# Side-chain preferences of a minibinder against ribosomal protein uL10

The target is bacterial uL10, a protein of the large ribosomal subunit. The site is a mostly helical stretch rich in leucine and methionine, with an adjoining patch of strands and loops. All structures and binding outcomes described here are computed predictions, not measurements.

Target sequence: MPSSKNIEAVAELSDKLVRAKAIYFTDYLGLDVGSITDLRSQFFQADVEYTVAKNTLLKIAAKQNKIKGLDEFLTGPTAIAISYDEPTSPAKVIKSFAKVHDKPRVKGILFEGDVLDGSEFKRLADLPSKIELLSQLVAMLQSSMSKLVNTLNAPLTNVANVLNNLKEQKT

Starting binder, 80 residues with two helices: SFALYLRAHRELQRARRRIAEAERAFARRVREIRERARRAGGGDPRIRRRARREEQRALARAQAEVIRLVLPQLQLILRL

Substitutions are always in the binder, and residues numbered above 80 belong to the target. Each step modifies the current lead, initially the starting design.

## The helical face and binder termini

Step 1 substitutes F to Y at position 26 and Q to N at position 63. Binder F26 rests against target L148, T151 and L152, and Q63 against M145. The variant is likely on par with the current lead. Y26 trades L152 for a hydrogen bond to the L148 backbone, while the shorter N63 only grazes M145 and L148, so gains and losses may cancel.

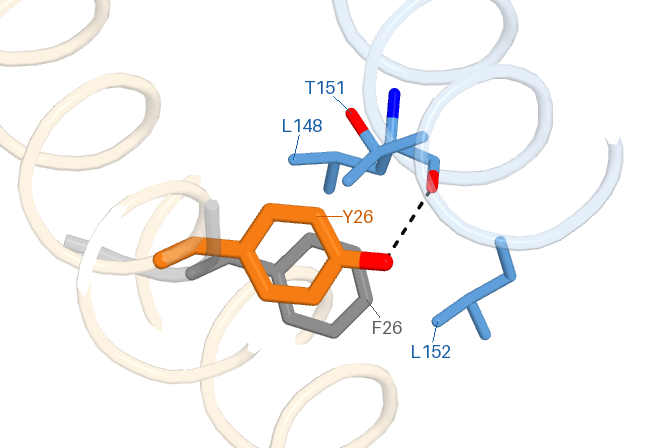
F (gray) to Y (orange) at position 26, with target L148, T151 and L152 in blue. Throughout, dashed lines are the polar contacts of just the one model drawn; only those that persist from model to model count as bonds in the text.

Step 2 substitutes R to A at position 16, which contacts target M140. The design is predicted to bind no differently. A16 scarcely reaches M140, but binder I19 now meets it, perhaps compensating.

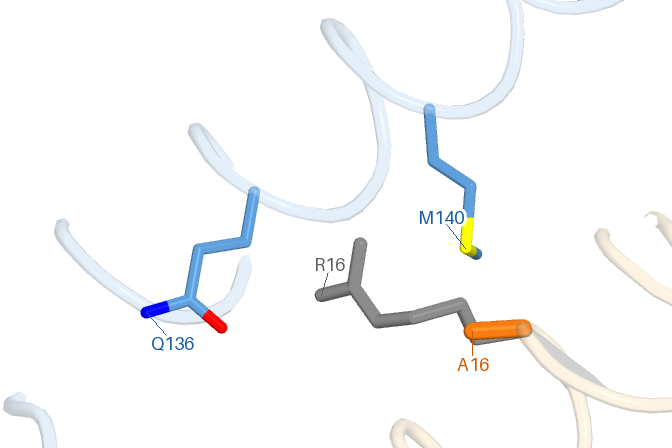
R to A at position 16, with target Q136 and M140.

Step 3 combines S to G at position 1, whose backbone hydrogen-bonds to target E112, with I to T at position 77, which touches L133, L134 and L137. The modelled variant performs on par with the current lead. G1 keeps the bond, which needs no side chain, and T77 retains L133 and L134, apparently enough.

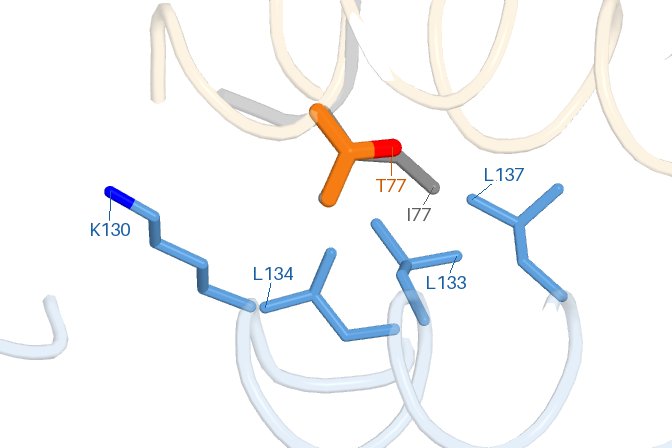
I to T at position 77, with target L133, L134 and L137.

Step 4 pairs I to A at position 19, which brushes target M140 and S144, with L to M at position 80, which contacts K130. In short, binding likely does not change. A19 remains peripheral, and M80 keeps the backbone bond to K130 while reaching L133, to no evident benefit.

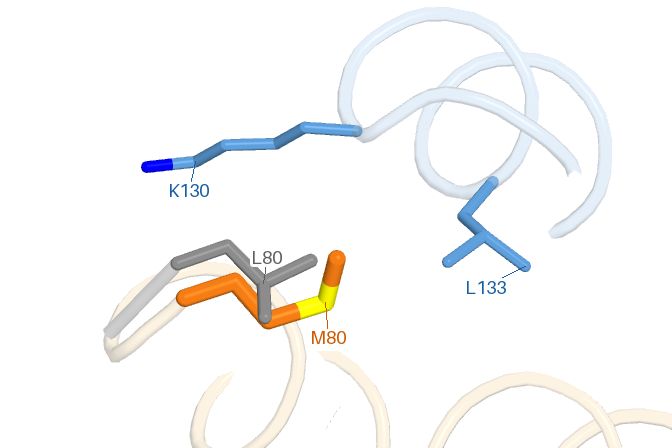
L to M at position 80, with target K130 and L133.

## The middle of the helical face and its flanks

Step 5 substitutes L to Q at position 12, which lies against target Q136, L137 and M140. A gain in affinity is predicted, and the variant becomes the current lead. Q12 touches L133 and M140 and hydrogen-bonds to Q136 and the L133 backbone. Its amide probably satisfies polar groups that leucine can only cover.

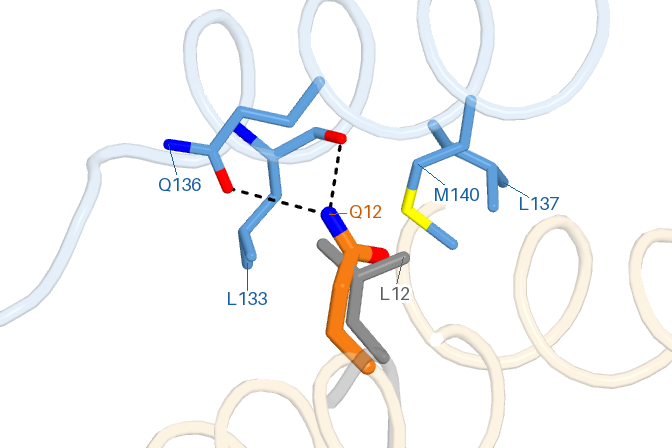
L to Q at position 12, with target L133, Q136, L137 and M140.

Step 6 substitutes F to L at position 26, whose ring meets target L148, T151 and L152. This binder likely matches the current lead. L26 keeps L148 and T151, suggesting that a smaller hydrophobic group suffices.

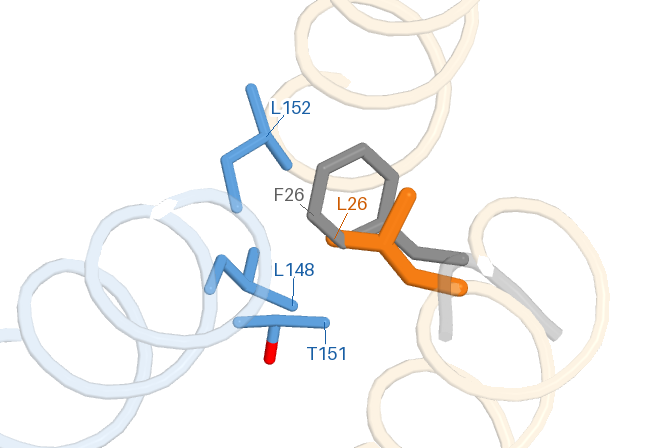
F to L at position 26, with target L148, T151 and L152.

Step 7 combines V to R at position 70, which contacts target L137 and L141, with I to F at position 77, which contacts L133, L134 and L137. The design is predicted to bind far worse. R70 lies against L137, M140 and L141, F77 retains only L134, and binder Q12 loses L133. A charge among hydrophobic residues, an oversized ring, or both may be responsible.

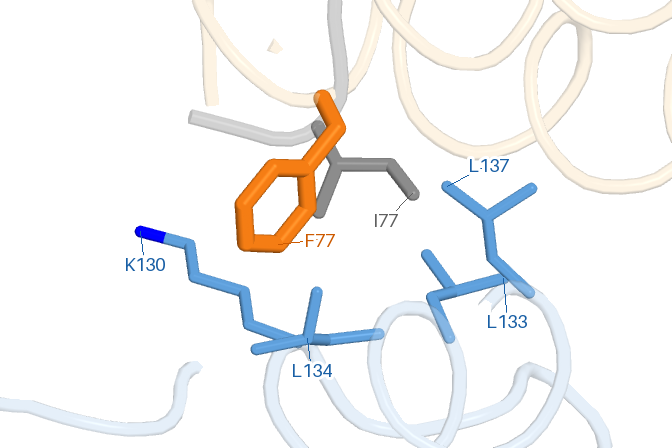
I to F at position 77, with target L133, L134 and L137.

Step 8 pairs A to D at position 8, which grazes target L133, with R to L at position 16, which touches M140. The modelled variant performs far worse than the current lead. L16 keeps M140, D8 finds no lasting partner, and binder Q12 loses M140 and its bond to Q136. An unpaired carboxylate near L133 could be costly, although neither substitution is tested alone.

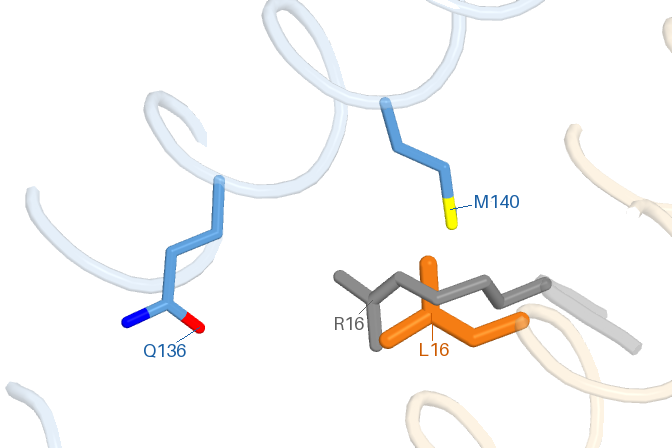
R to L at position 16, with target Q136 and M140.

Step 9 repeats R to A at position 16, beside target M140, now with Q12 present. In brief, no change in binding is expected. A16 makes only glancing contact with M140, suggesting that the arginine contributes little.

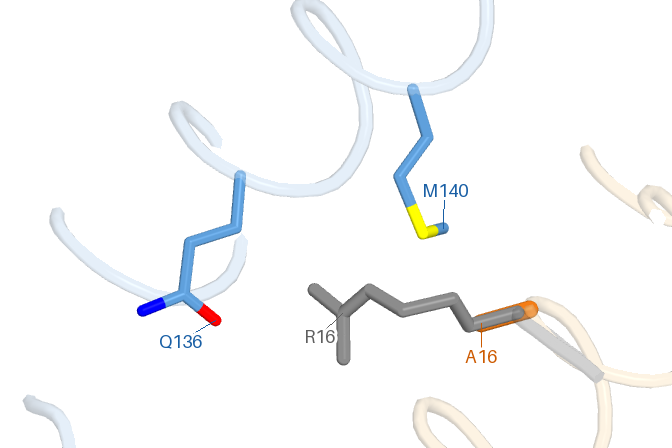
R to A at position 16, with target Q136 and M140.

Step 10 combines V to D at position 70, which touches target L137 and L141, with L to I at position 80, which touches K130. The computed result is a loss in affinity. D70 keeps only L137, I80 lacks the backbone bond to K130, and binder Q12 loses its bond to Q136. As in step 7, charge at position 70 is a plausible but unisolated cause.

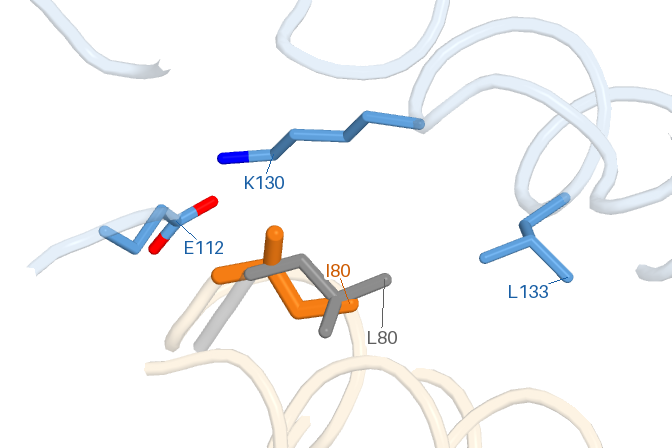
L to I at position 80, with target E112, K130 and L133.

## The two ends of the interface

Step 11 pairs S to E at position 1, bonded to target E112, with F to M at position 26, against L148, T151 and L152. This is likely a poorer binder than the current lead. Both new residues preserve those contacts, but binder Q12 loses M140 and L80 its bond to K130. Repulsion between E1 and E112 may contribute.

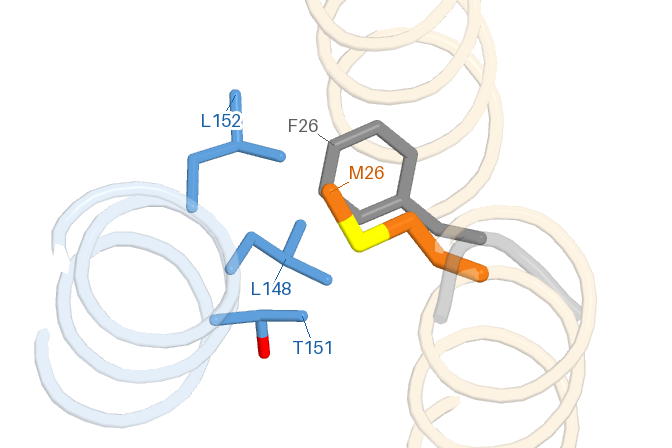
F to M at position 26, with target L148, T151 and L152.

Step 12 substitutes Y to N at position 5, whose ring covers target P87, T88 and F111. The design is predicted to bind worse. N5 keeps F111 and hydrogen-bonds to E112 but leaves P87 and T88. The new bond apparently cannot replace the ring's broad surface.

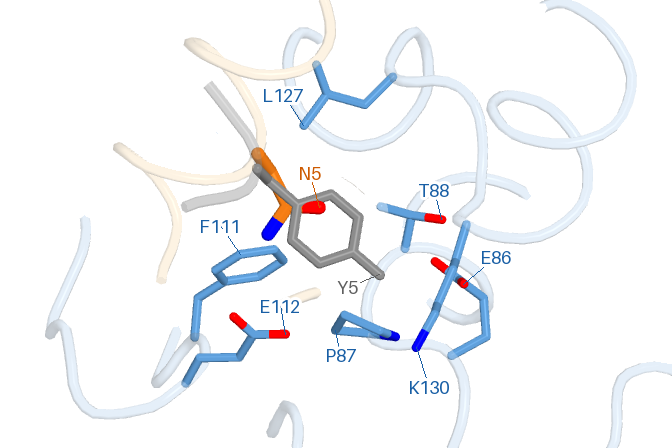
Y to N at position 5, with target P87, T88, F111 and E112.

Step 13 combines I to F at position 19, which skims target M140 and S144, with F to M at position 26, against L148, T151 and L152. The modelled variant performs about as well as the current lead. F19 engages its neighbours more fully, and M26 keeps the ring's partners. Methionine thus seems tolerated, pointing tentatively to E1 as the liability in step 11.

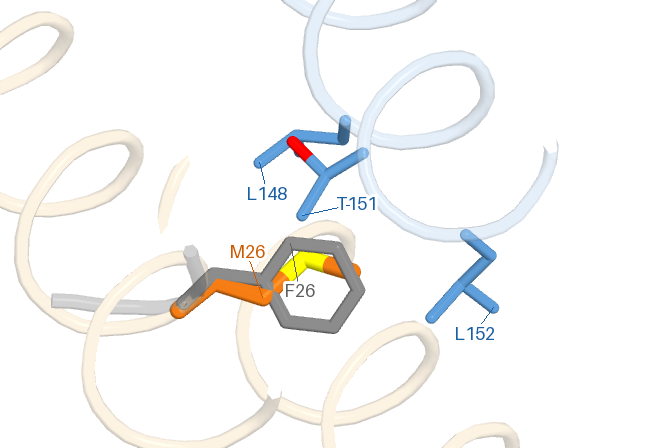
F to M at position 26, with target L148, T151 and L152.

Step 14 pairs Y to H at position 5, against target P87, T88 and F111, with A to G at position 60, which has no persistent target partner. In short, binding likely improves, and both substitutions enter the current lead. H5 hydrogen-bonds to E112, as N5 does, yet retains P87 as well as F111, while G60 stays out of contact. A ring that also forms this bond may explain the gain, though an effect of G60 cannot be excluded.

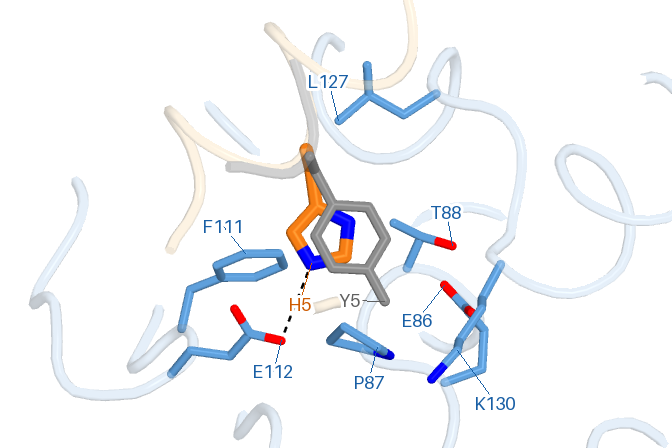
Y to H at position 5, with target P87, T88, F111 and E112.

Step 15 revisits F to L at position 26, against target L148, T151 and L152. No change in affinity is predicted. L26 again gives up L152, a contact that appears dispensable at this position.

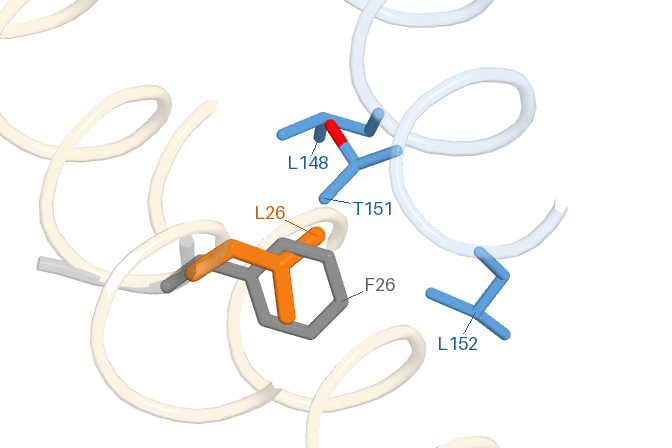
F to L at position 26, with target L148, T151 and L152.

## Outside the contact surface

Step 16 substitutes A to V at position 22, a first-helix site without stable target contact. The binder is likely equivalent to the current lead. V22 also stays clear of the target, which probably explains the result.

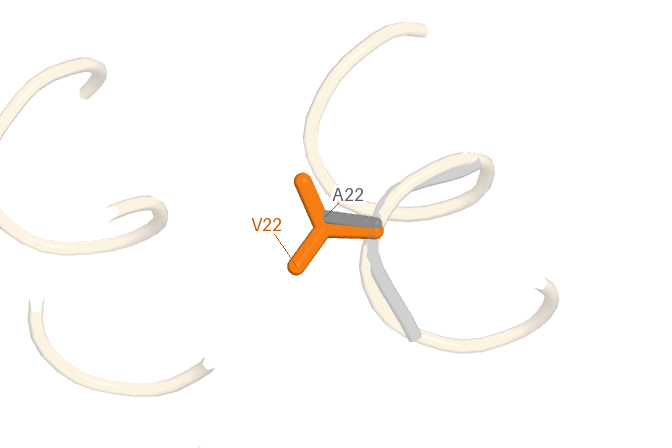
A to V at position 22, with no target residue near enough to draw.

Step 17 substitutes R to Q at position 48, off the interface in the second helix. The design is expected to bind no differently. Q48 likewise has no target partner, so the charge here seems unimportant.

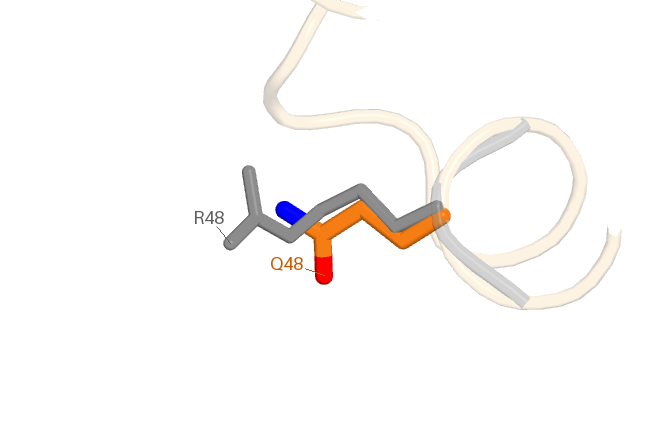
R to Q at position 48, with the old binder overlaid on the new pose and no target residue nearby.

## What the interface favors

The best design overall carries L to Q at position 12, Y to H at position 5 and A to G at position 60. It is predicted to bind far better than the start, with a confidently modelled interface.

Final sequence: SFALHLRAHREQQRARRRIAEAERAFARRVREIRERARRAGGGDPRIRRRARREEQRALGRAQAEVIRLVLPQLQLILRL

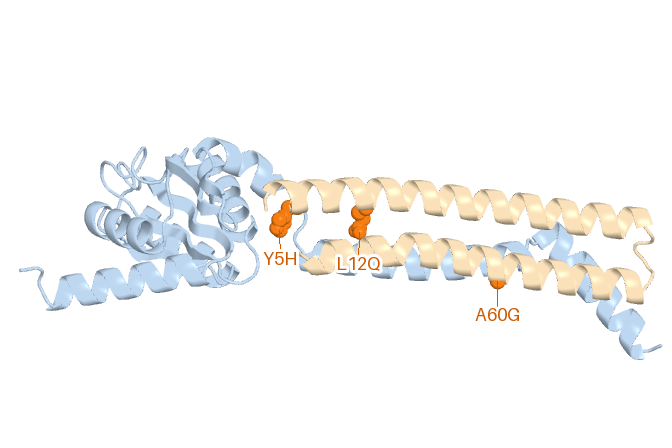
The final complex, with the target pale blue, the binder pale orange and side chains that differ from the start as orange spheres.

The predictions favor a hydrophobic face with well-placed, neutral hydrogen-bonding groups. The clearest preference is glutamine at binder position 12, bonding to target Q136 and the L133 backbone. Position 5 appears to favor a ring against P87 and F111, perhaps best a histidine that also reaches E112. Binder F2, never varied, covers F111, L116 and L124. Compact, uncharged residues seem to suit positions 70 and 77 along target L133 to L141, while position 26 accepts several largely hydrophobic side chains against L148 and T151.

The predictions disfavor asparagine at position 5. On the weaker evidence of paired substitutions, they also argue against charge at position 70, acids at positions 1 and 8, leucine at 16 and a bulky ring at 77. Every variant predicted to bind worse loses some contact made by Q12, so its surroundings appear especially worth preserving.